Editing a minibinder against a Methanobrevibacter PIN domain protein

The target is a PIN domain-containing protein from Methanobrevibacter.

Target sequence: MIFLDSSFLIAFFLRTNSNYERASEIFESTIKDETFLISHHVLSEIITMVGRKIDSKASFEVYNFLIYSCKVHTESSKDYNKAINLFVQYDGDLSFVDCLNLAIMESRNISKIASFDDNFDMVKDIERIH

Starting binder sequence: MSILEKLKELKSSFPDDDKIGFYAQIMLFLYSKGNLEQFIKIVEKFKSVYEEDGKYPEALKEINEILELGRKELQ

The predicted pose of the binder on its target:
């Protein structure tokens, strides 16, 4: 199972993104056979970005696609409590949302993340796919 | 040409178009996962959206060819 970060999915869906071709390559060569995990926060971010860059009909389609193709984790108060402790631990060098993604990954014993955000490289025991 | 090659060609032929790239990536994902019925449904939606828009006659031709090949593969 692999967590899909917003930076990966934005690149995957938006042809004009500088990482579009790399995101396509990662899917085809590395993660195609994985089970994909996202959060509702990631889902919301992708819907908003696709709507801004394309249109609301594309937002409707990406919503249905992601619900079909991924497991969607519902963030709990426990996830937020872990996230704020991680945020303090890293002295704000990871965004709160990145810390929330890490908290979710820890709760599910997931060590792999598809992400173009190199800030995750400071995190022990995480494999960033990029 | 194969479905996979036609979808990759569709992406390369419209490098500045987020809308074409978006649908092409969804079609590639679903085809690559082996969900042929869902793939055909998405290709039909793509065709319908661009028929209403009227901006993409060359893409519609490619989509019709992809649909024909996909329906044949489903048999």

Every structure here, and every verdict on whether an edit strengthens, weakens or preserves binding, is computed rather than measured.

The first candidate changes Phe22 to Trp, in helix 2 of the binder. Under this variant, interaction with the target is predicted to be disfavoured. Phe22 sits in a mostly hydrophobic patch formed by target Phe13, Val50, Ile54, Ala58, Glu61 and Val62. Tryptophan loses Val50, and nearby binder Asp18 gives up its hydrogen bonds as other backbone bonds form to target Arg15. The larger ring may be crowding the site. The starting design remains the running best.

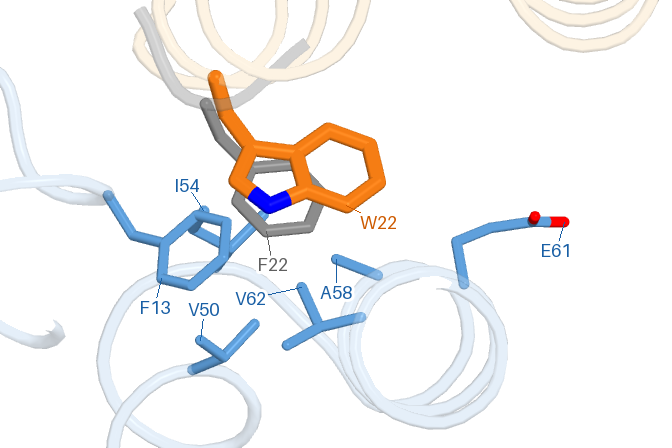
Phe22 to Trp, with the old side chain in gray, the new one in orange, and target residues including Phe13, Val50 and Ile54 in blue. Here and below, any dashes link polar atoms that lie close in one sampled model; some don't hold up in repeat predictions, and the text doesn't count them.

Further along helix 2, if Phe29 is changed to Leu, binding is expected to be poorer. Leucine keeps the contacts with target Phe12, Phe27 and Phe65 but no longer meets Phe36 or Ser69. It is probably too short to span this aromatic cluster, and the edit is dropped.

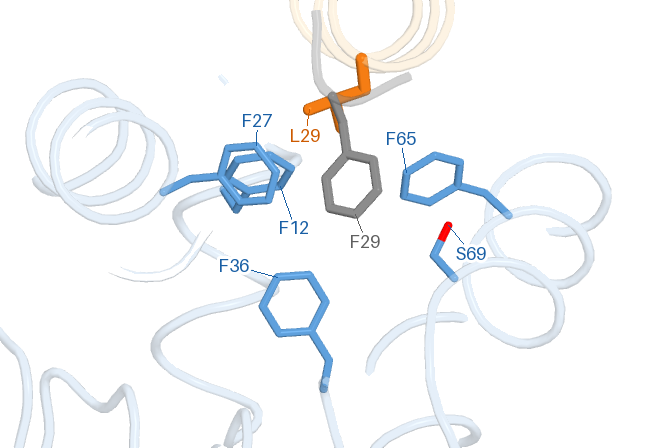
Phe29 to Leu, with target Phe12, Phe27, Phe36, Phe65 and Ser69.

The sequence containing Ile26 to Met, also in helix 2, is predicted to bind about as tightly as the running best. Both side chains rest against target Phe13 and Phe65, which suggests that either supplies the nonpolar surface needed. Methionine also reaches target Glu61, while binder Glu52 loses its salt bridge to target Lys57. Ile26 stays.

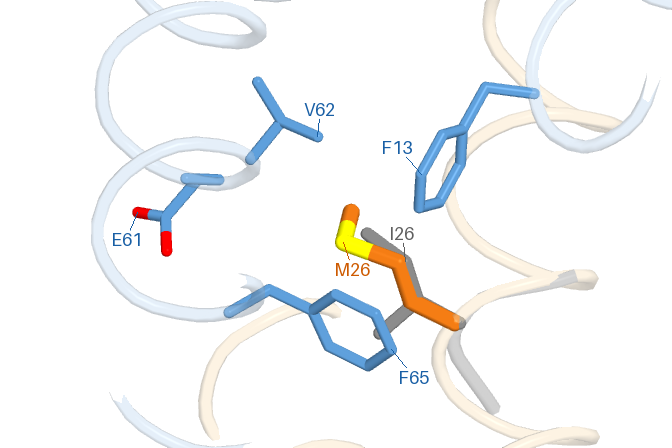
Ile26 to Met, with target Phe13, Glu61, Val62 and Phe65.

Modelled binding after Ile42 to Leu, in helix 3, remains comparable. Isoleucine only grazes target Glu61, and leucine makes no lasting contact, so little seems to be at stake here. Binder Gln38 gains a hydrogen bond to target Tyr68 without evident benefit, and the edit is not kept.

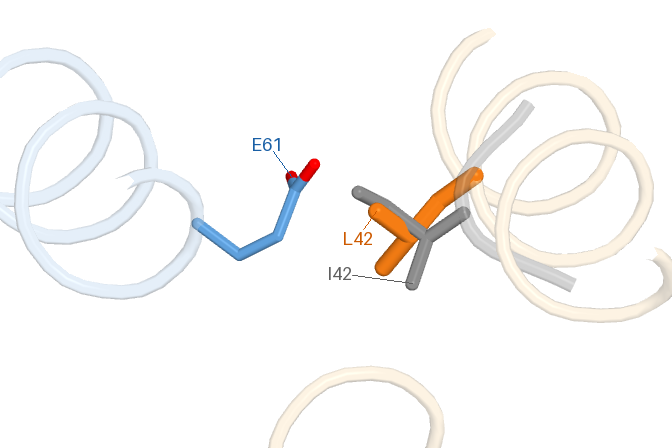
Ile42 to Leu, with target Glu61.

The next candidate changes Gln25 to Phe in helix 2. Under this variant, interaction is predicted to be strongly disfavoured. Glutamine lies against target Phe12 and hydrogen bonds to its backbone and to target Ser24. A phenyl ring is bulkier and cannot make those bonds. That is a plausible cause, but the edited binder cannot be placed reliably on the target, so its contacts are unknown. Gln25 stays.

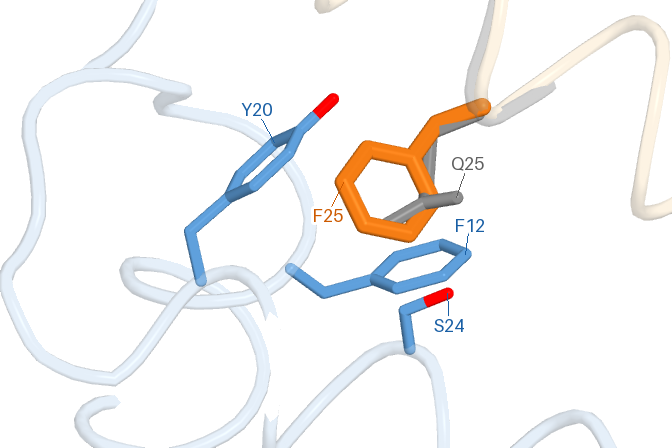
Gln25 to Phe, with target Phe12, Tyr20 and Ser24.

If Lys8 in helix 1 is changed to Tyr, predicted binding is comparable. The salt bridge to target Glu28 gives way to a glancing contact. Binder Ser32 picks up a hydrogen bond to that glutamate, while binder Asn35 loses its bond to target Tyr68. The salt bridge appears replaceable, but the running best is unchanged.

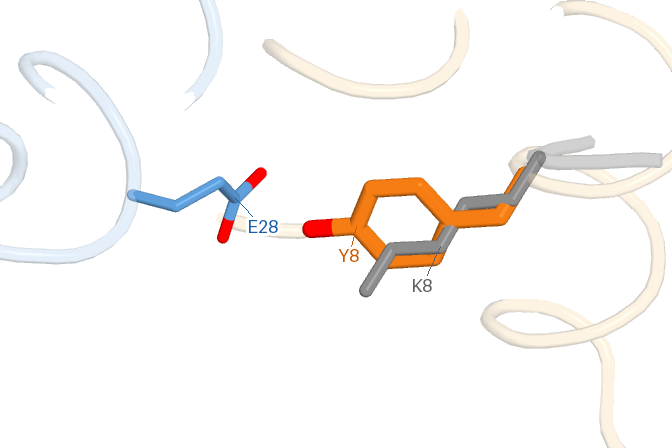
Lys8 to Tyr, with target Glu28.

The sequence containing Phe22 to Lys is predicted to bind far more loosely. No trustworthy bound arrangement emerges, so we can reason only from the original site. Lysine would bring a charge among target Phe13, Val50, Ile54 and Val62, and stripping water from a charge is costly, probably even with target Glu61 nearby. The edit is dropped.

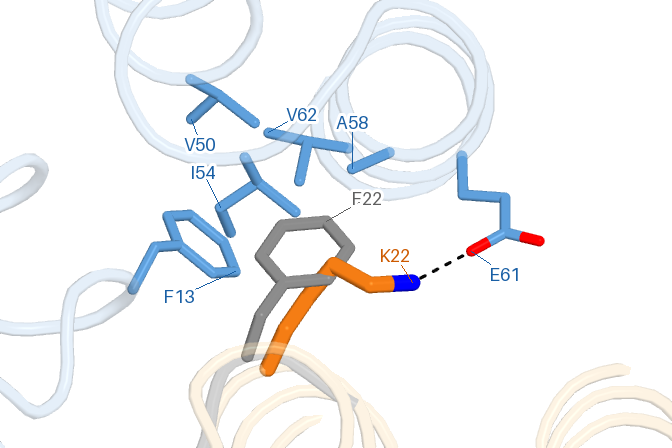
Phe22 to Lys, with target Phe13, Val50, Ile54, Ala58, Glu61 and Val62.

Computed binding after Phe22 to His deteriorates sharply. Here too the complex is too uncertain for its contacts to be read. Histidine keeps a flat aromatic ring, but its nitrogens need hydrogen bond partners that this largely nonpolar patch may not offer. The starting design is still the running best.

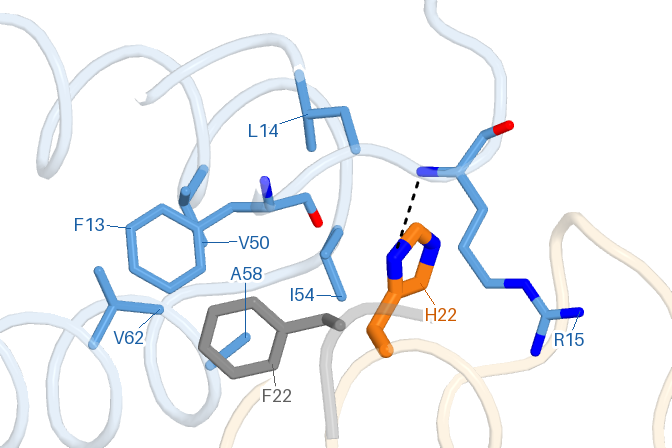
Phe22 to His, with target residues including Phe13, Arg15, Ile54 and Val62.

Under the Phe22 to Leu variant, interaction with the target is predicted to be favoured. Leucine retains target Phe13, Ile54, Ala58 and Val62 while letting go of Val50 and Glu61. The backbone of binder loop residues Phe14, Pro15 and Asp17 now hydrogen bonds to target Arg15. In exchange, binder Asp18 loses its bonds to the target backbone, and binder Lys11 its bond to target Ser24. A smaller nonpolar side chain may let this end of the helix settle more comfortably. This candidate becomes the running best, and Leu22 is carried forward.

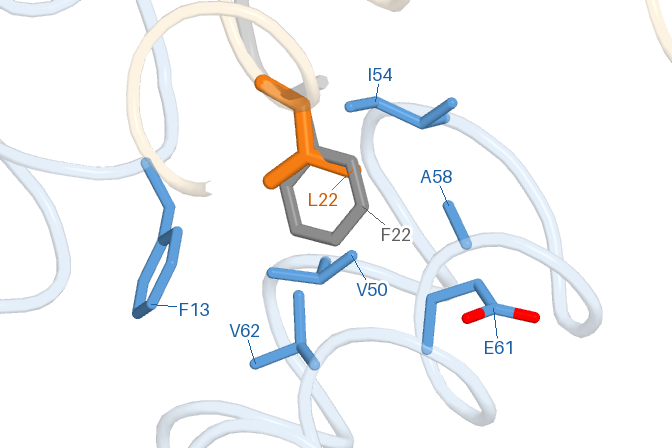
Phe22 to Leu, with target Phe13, Val50, Ile54, Ala58, Glu61 and Val62.

If Lys11 in helix 1 is now changed to His, binding is expected to be poorer. Histidine preserves the backbone hydrogen bond to target Arg15 and the packing against target Tyr20, and even adds a hydrogen bond to that tyrosine. Binder Leu28 loses touch with target Glu28, but the contacts do not clearly explain the decline. Lys11 stays.

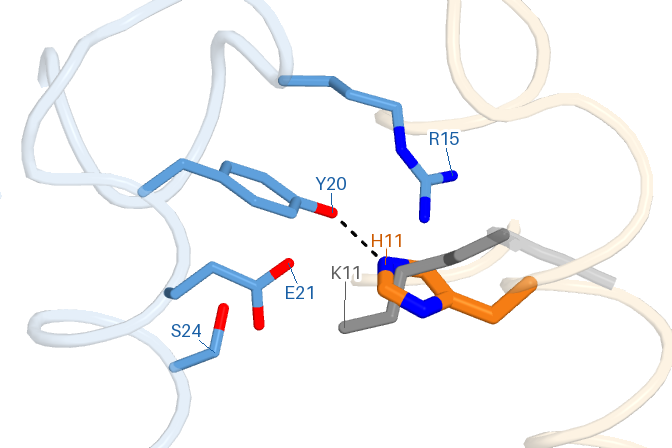
Lys11 to His, with target Arg15, Tyr20, Glu21 and Ser24.

The sequence containing Asp17 to Phe, in the loop before helix 2, is predicted to bind more loosely. Either residue bonds to target Arg15 through its backbone, and the ring finds nothing on the target to lie against. New polar contacts appear, including a salt bridge from binder Asp18 to target Arg15, but binder Asp18, Leu28 and Lys33 each lose packing. Aspartate may better suit a loop beside a positive charge, and it is retained.

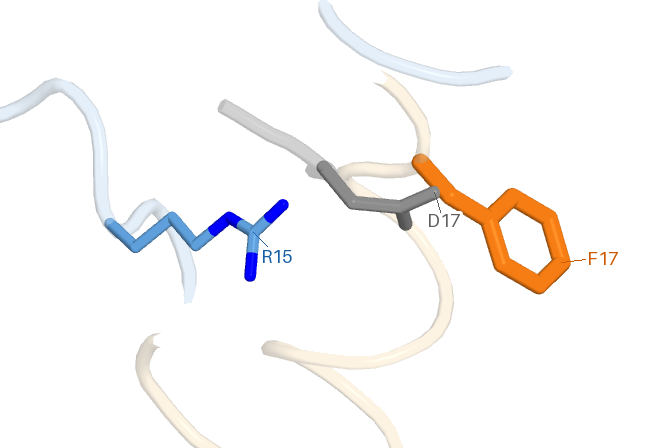
Asp17 to Phe, with target Arg15.

Modelled binding after Lys33 to Arg, at the far end of helix 2, remains comparable. Both side chains hydrogen bond to the backbone of target Lys32 and Glu34. Arginine leans on target Phe27 and Phe36 in place of Lys32, apparently an even trade, and the running best keeps its lysine.

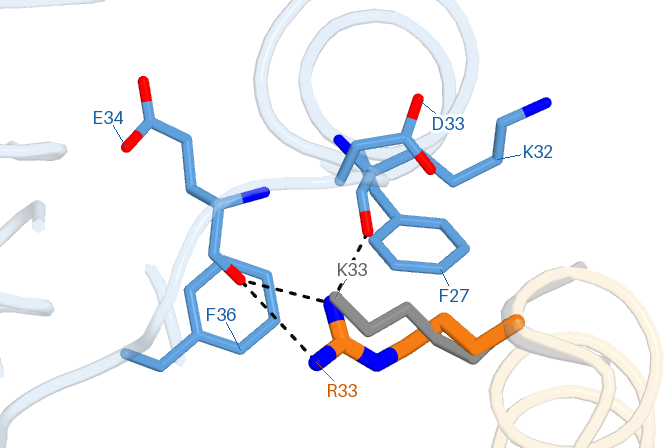
Lys33 to Arg, with target Phe27, Lys32, Asp33, Glu34 and Phe36.

Under the Asp17 to Tyr variant, interaction is predicted to be disfavoured. The backbone bond to target Arg15 persists, but the phenol adds no contact of its own. The polar contacts gained with phenylalanine recur, while binder Pro15 and Gly21 lose backbone bonds to target Arg15 and Tyr20 respectively, and binder Leu28 leaves target Glu28. A large ring in this loop seems to disturb how the binder sits, and Asp17 stays.

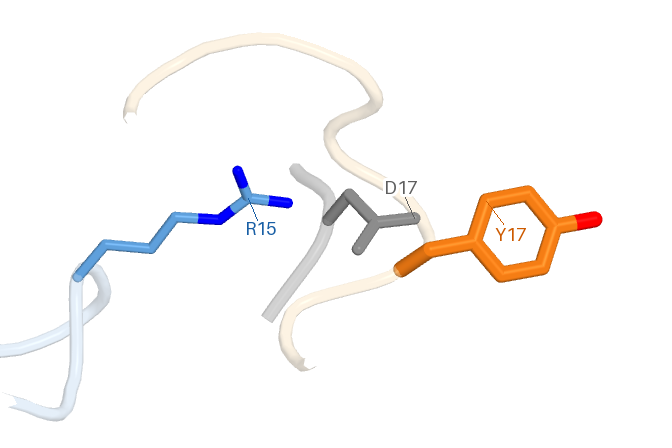
Asp17 to Tyr, with target Arg15.

If Leu22 is changed to Ala, binding is expected to be comparable. Alanine loses target Ile54, Ala58 and Val62, but still touches target Phe13 and forms a backbone-to-backbone hydrogen bond with it. The loop's bonds to target Arg15 give way to a bond from binder Asp18 to that residue's backbone. A closer backbone approach may offset the lost packing, so filling this patch does not appear essential. The running best keeps Leu22.

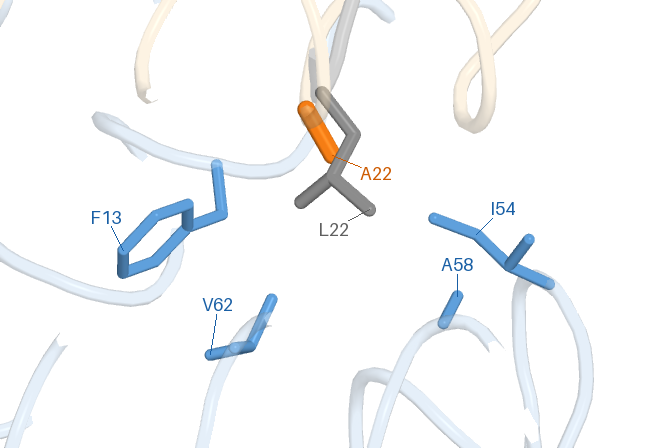
Leu22 to Ala, with target Phe13, Ile54, Ala58 and Val62.

The sequence containing Lys33 to Trp is predicted to bind with roughly unchanged tightness. The hydrogen bonds to the backbone of target Lys32 and Glu34 disappear, and the indole lies against target Ile31, Tyr68 and Ser69. Binder Lys11 rearranges its polar contacts, and binder Phe29 loses target Phe12. This position seems able to trade polar contacts for packing at little net cost. The edit is not kept.

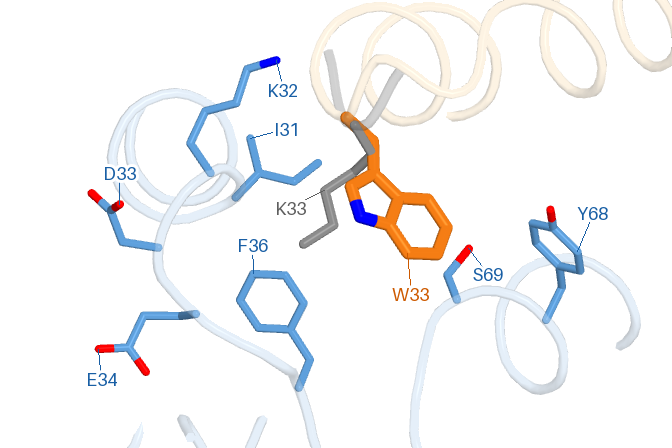
Lys33 to Trp, with target residues including Ile31, Lys32, Glu34, Tyr68 and Ser69.

Computed binding after Gln25 to Thr deteriorates greatly. Threonine still touches target Phe12 and hydrogen bonds to target Tyr20, but the bond to the Phe12 backbone is gone, as are the binder loop's bonds to target Arg15. Taken with the phenylalanine result at this position, this suggests that the side chain needs both a polar tip and the length to deliver it to the target backbone. Gln25 stays.

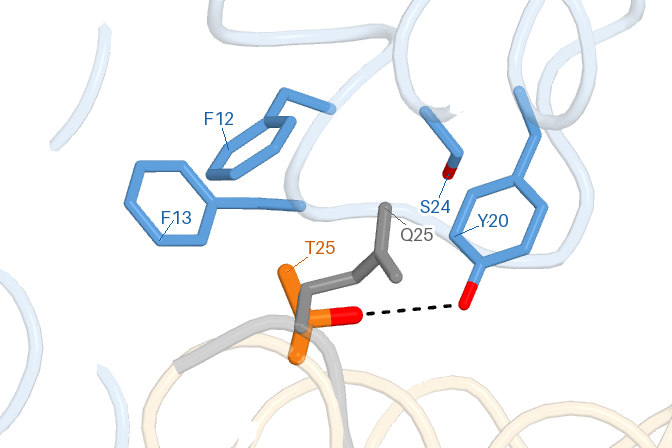
Gln25 to Thr, with target Phe12, Phe13, Tyr20 and Ser24.

Under the Phe29 to Met variant, interaction is predicted to be favoured. Methionine gives up target Ser69 but holds Phe12, Phe27, Phe65 and also Phe36, which leucine missed. Binder Gln25 gains contact with target Phe13 and binder Ile26 with target Glu61, while binder Lys33 stops resting on target Lys32. A long, flexible chain with a polarisable sulfur plausibly fits well among aromatic rings, though the comparison with leucine is imperfect because that edit was made on the starting design. This candidate becomes the running best.

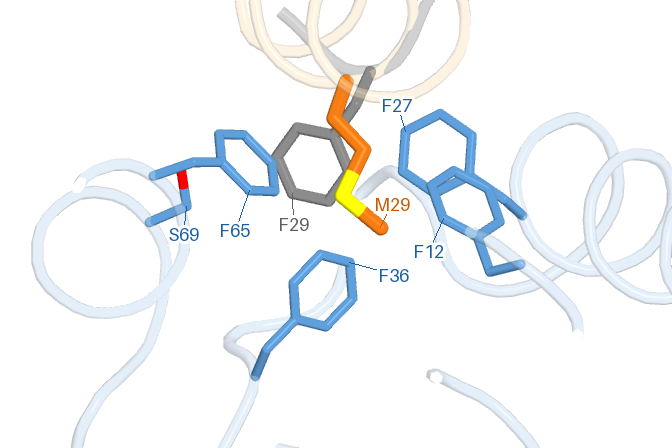
Phe29 to Met, with target Phe12, Phe27, Phe36, Phe65 and Ser69.

If Lys11 is changed to Arg, binding is expected to be poorer. Arginine keeps the backbone bond to target Arg15 and adds a backbone bond to target Tyr20 and a salt bridge to target Glu28. However, it no longer lies against Tyr20, binder Pro15 and Gly21 lose their backbone bonds, and binder Leu28 parts from Glu28. The new polar contacts may not repay what they displace, and the edit is dropped.

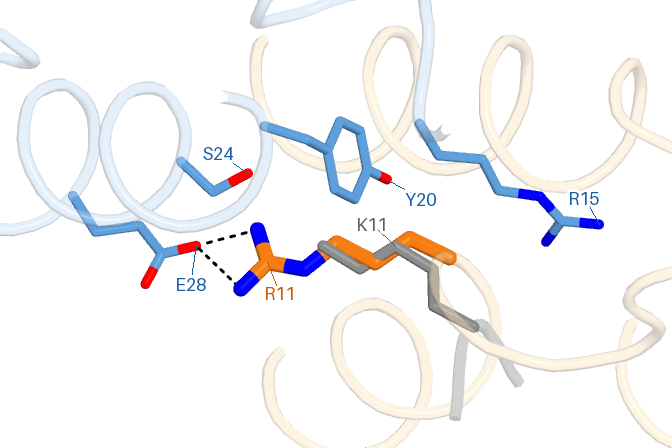
Lys11 to Arg, with target Arg15, Tyr20, Ser24 and Glu28.

The best design overall carries Phe22 to Leu and Phe29 to Met. It is predicted to bind far better than the starting design, and its interface is modelled with confidence.

Final binder sequence: MSILEKLKELKSSFPDDDKIGLYAQIMLMLYSKGNLEQFIKIVEKFKSVYEEDGKYPEALKEINEILELGRKELQ

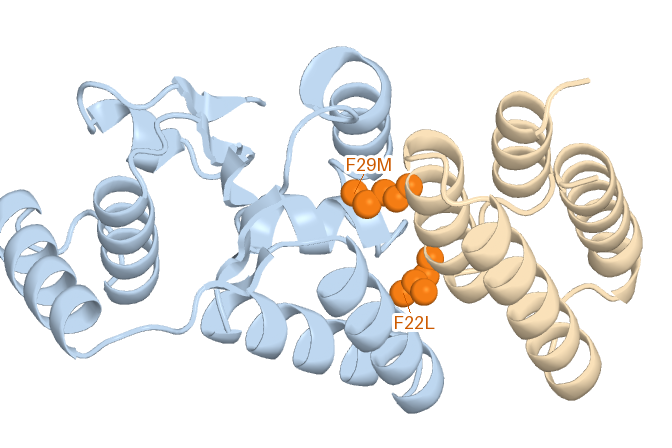
The whole final complex, with the target in pale blue, the binder in pale orange, and binder Leu22 and Met29 as orange spheres.

The predictions favour a binder that lays helix 2 across the target's hydrophobic face, with positions 22, 25, 26 and 29 at the centre. Position 22 wants a small or medium nonpolar side chain beside target Phe13, with leucine and alanine faring alike. Large rings do less well there, and lysine and histidine far less well. Position 25 wants glutamine, probably for its bond to the backbone of target Phe12. Position 26 accepts isoleucine or methionine. Position 29 does best with methionine, which reaches target Phe36 where leucine falls short.

Around this centre, the predictions favour keeping binder Lys11 against target Tyr20 and binder Asp17 in the loop beside target Arg15, while binder positions 8, 33 and 42 tolerate the replacements tried. The things to avoid are bulk or polarity at 22, losing the glutamine at 25, shortening the reach at 29, aromatic rings at 17, and histidine or arginine at 11, even when such an edit brings a new hydrogen bond or salt bridge.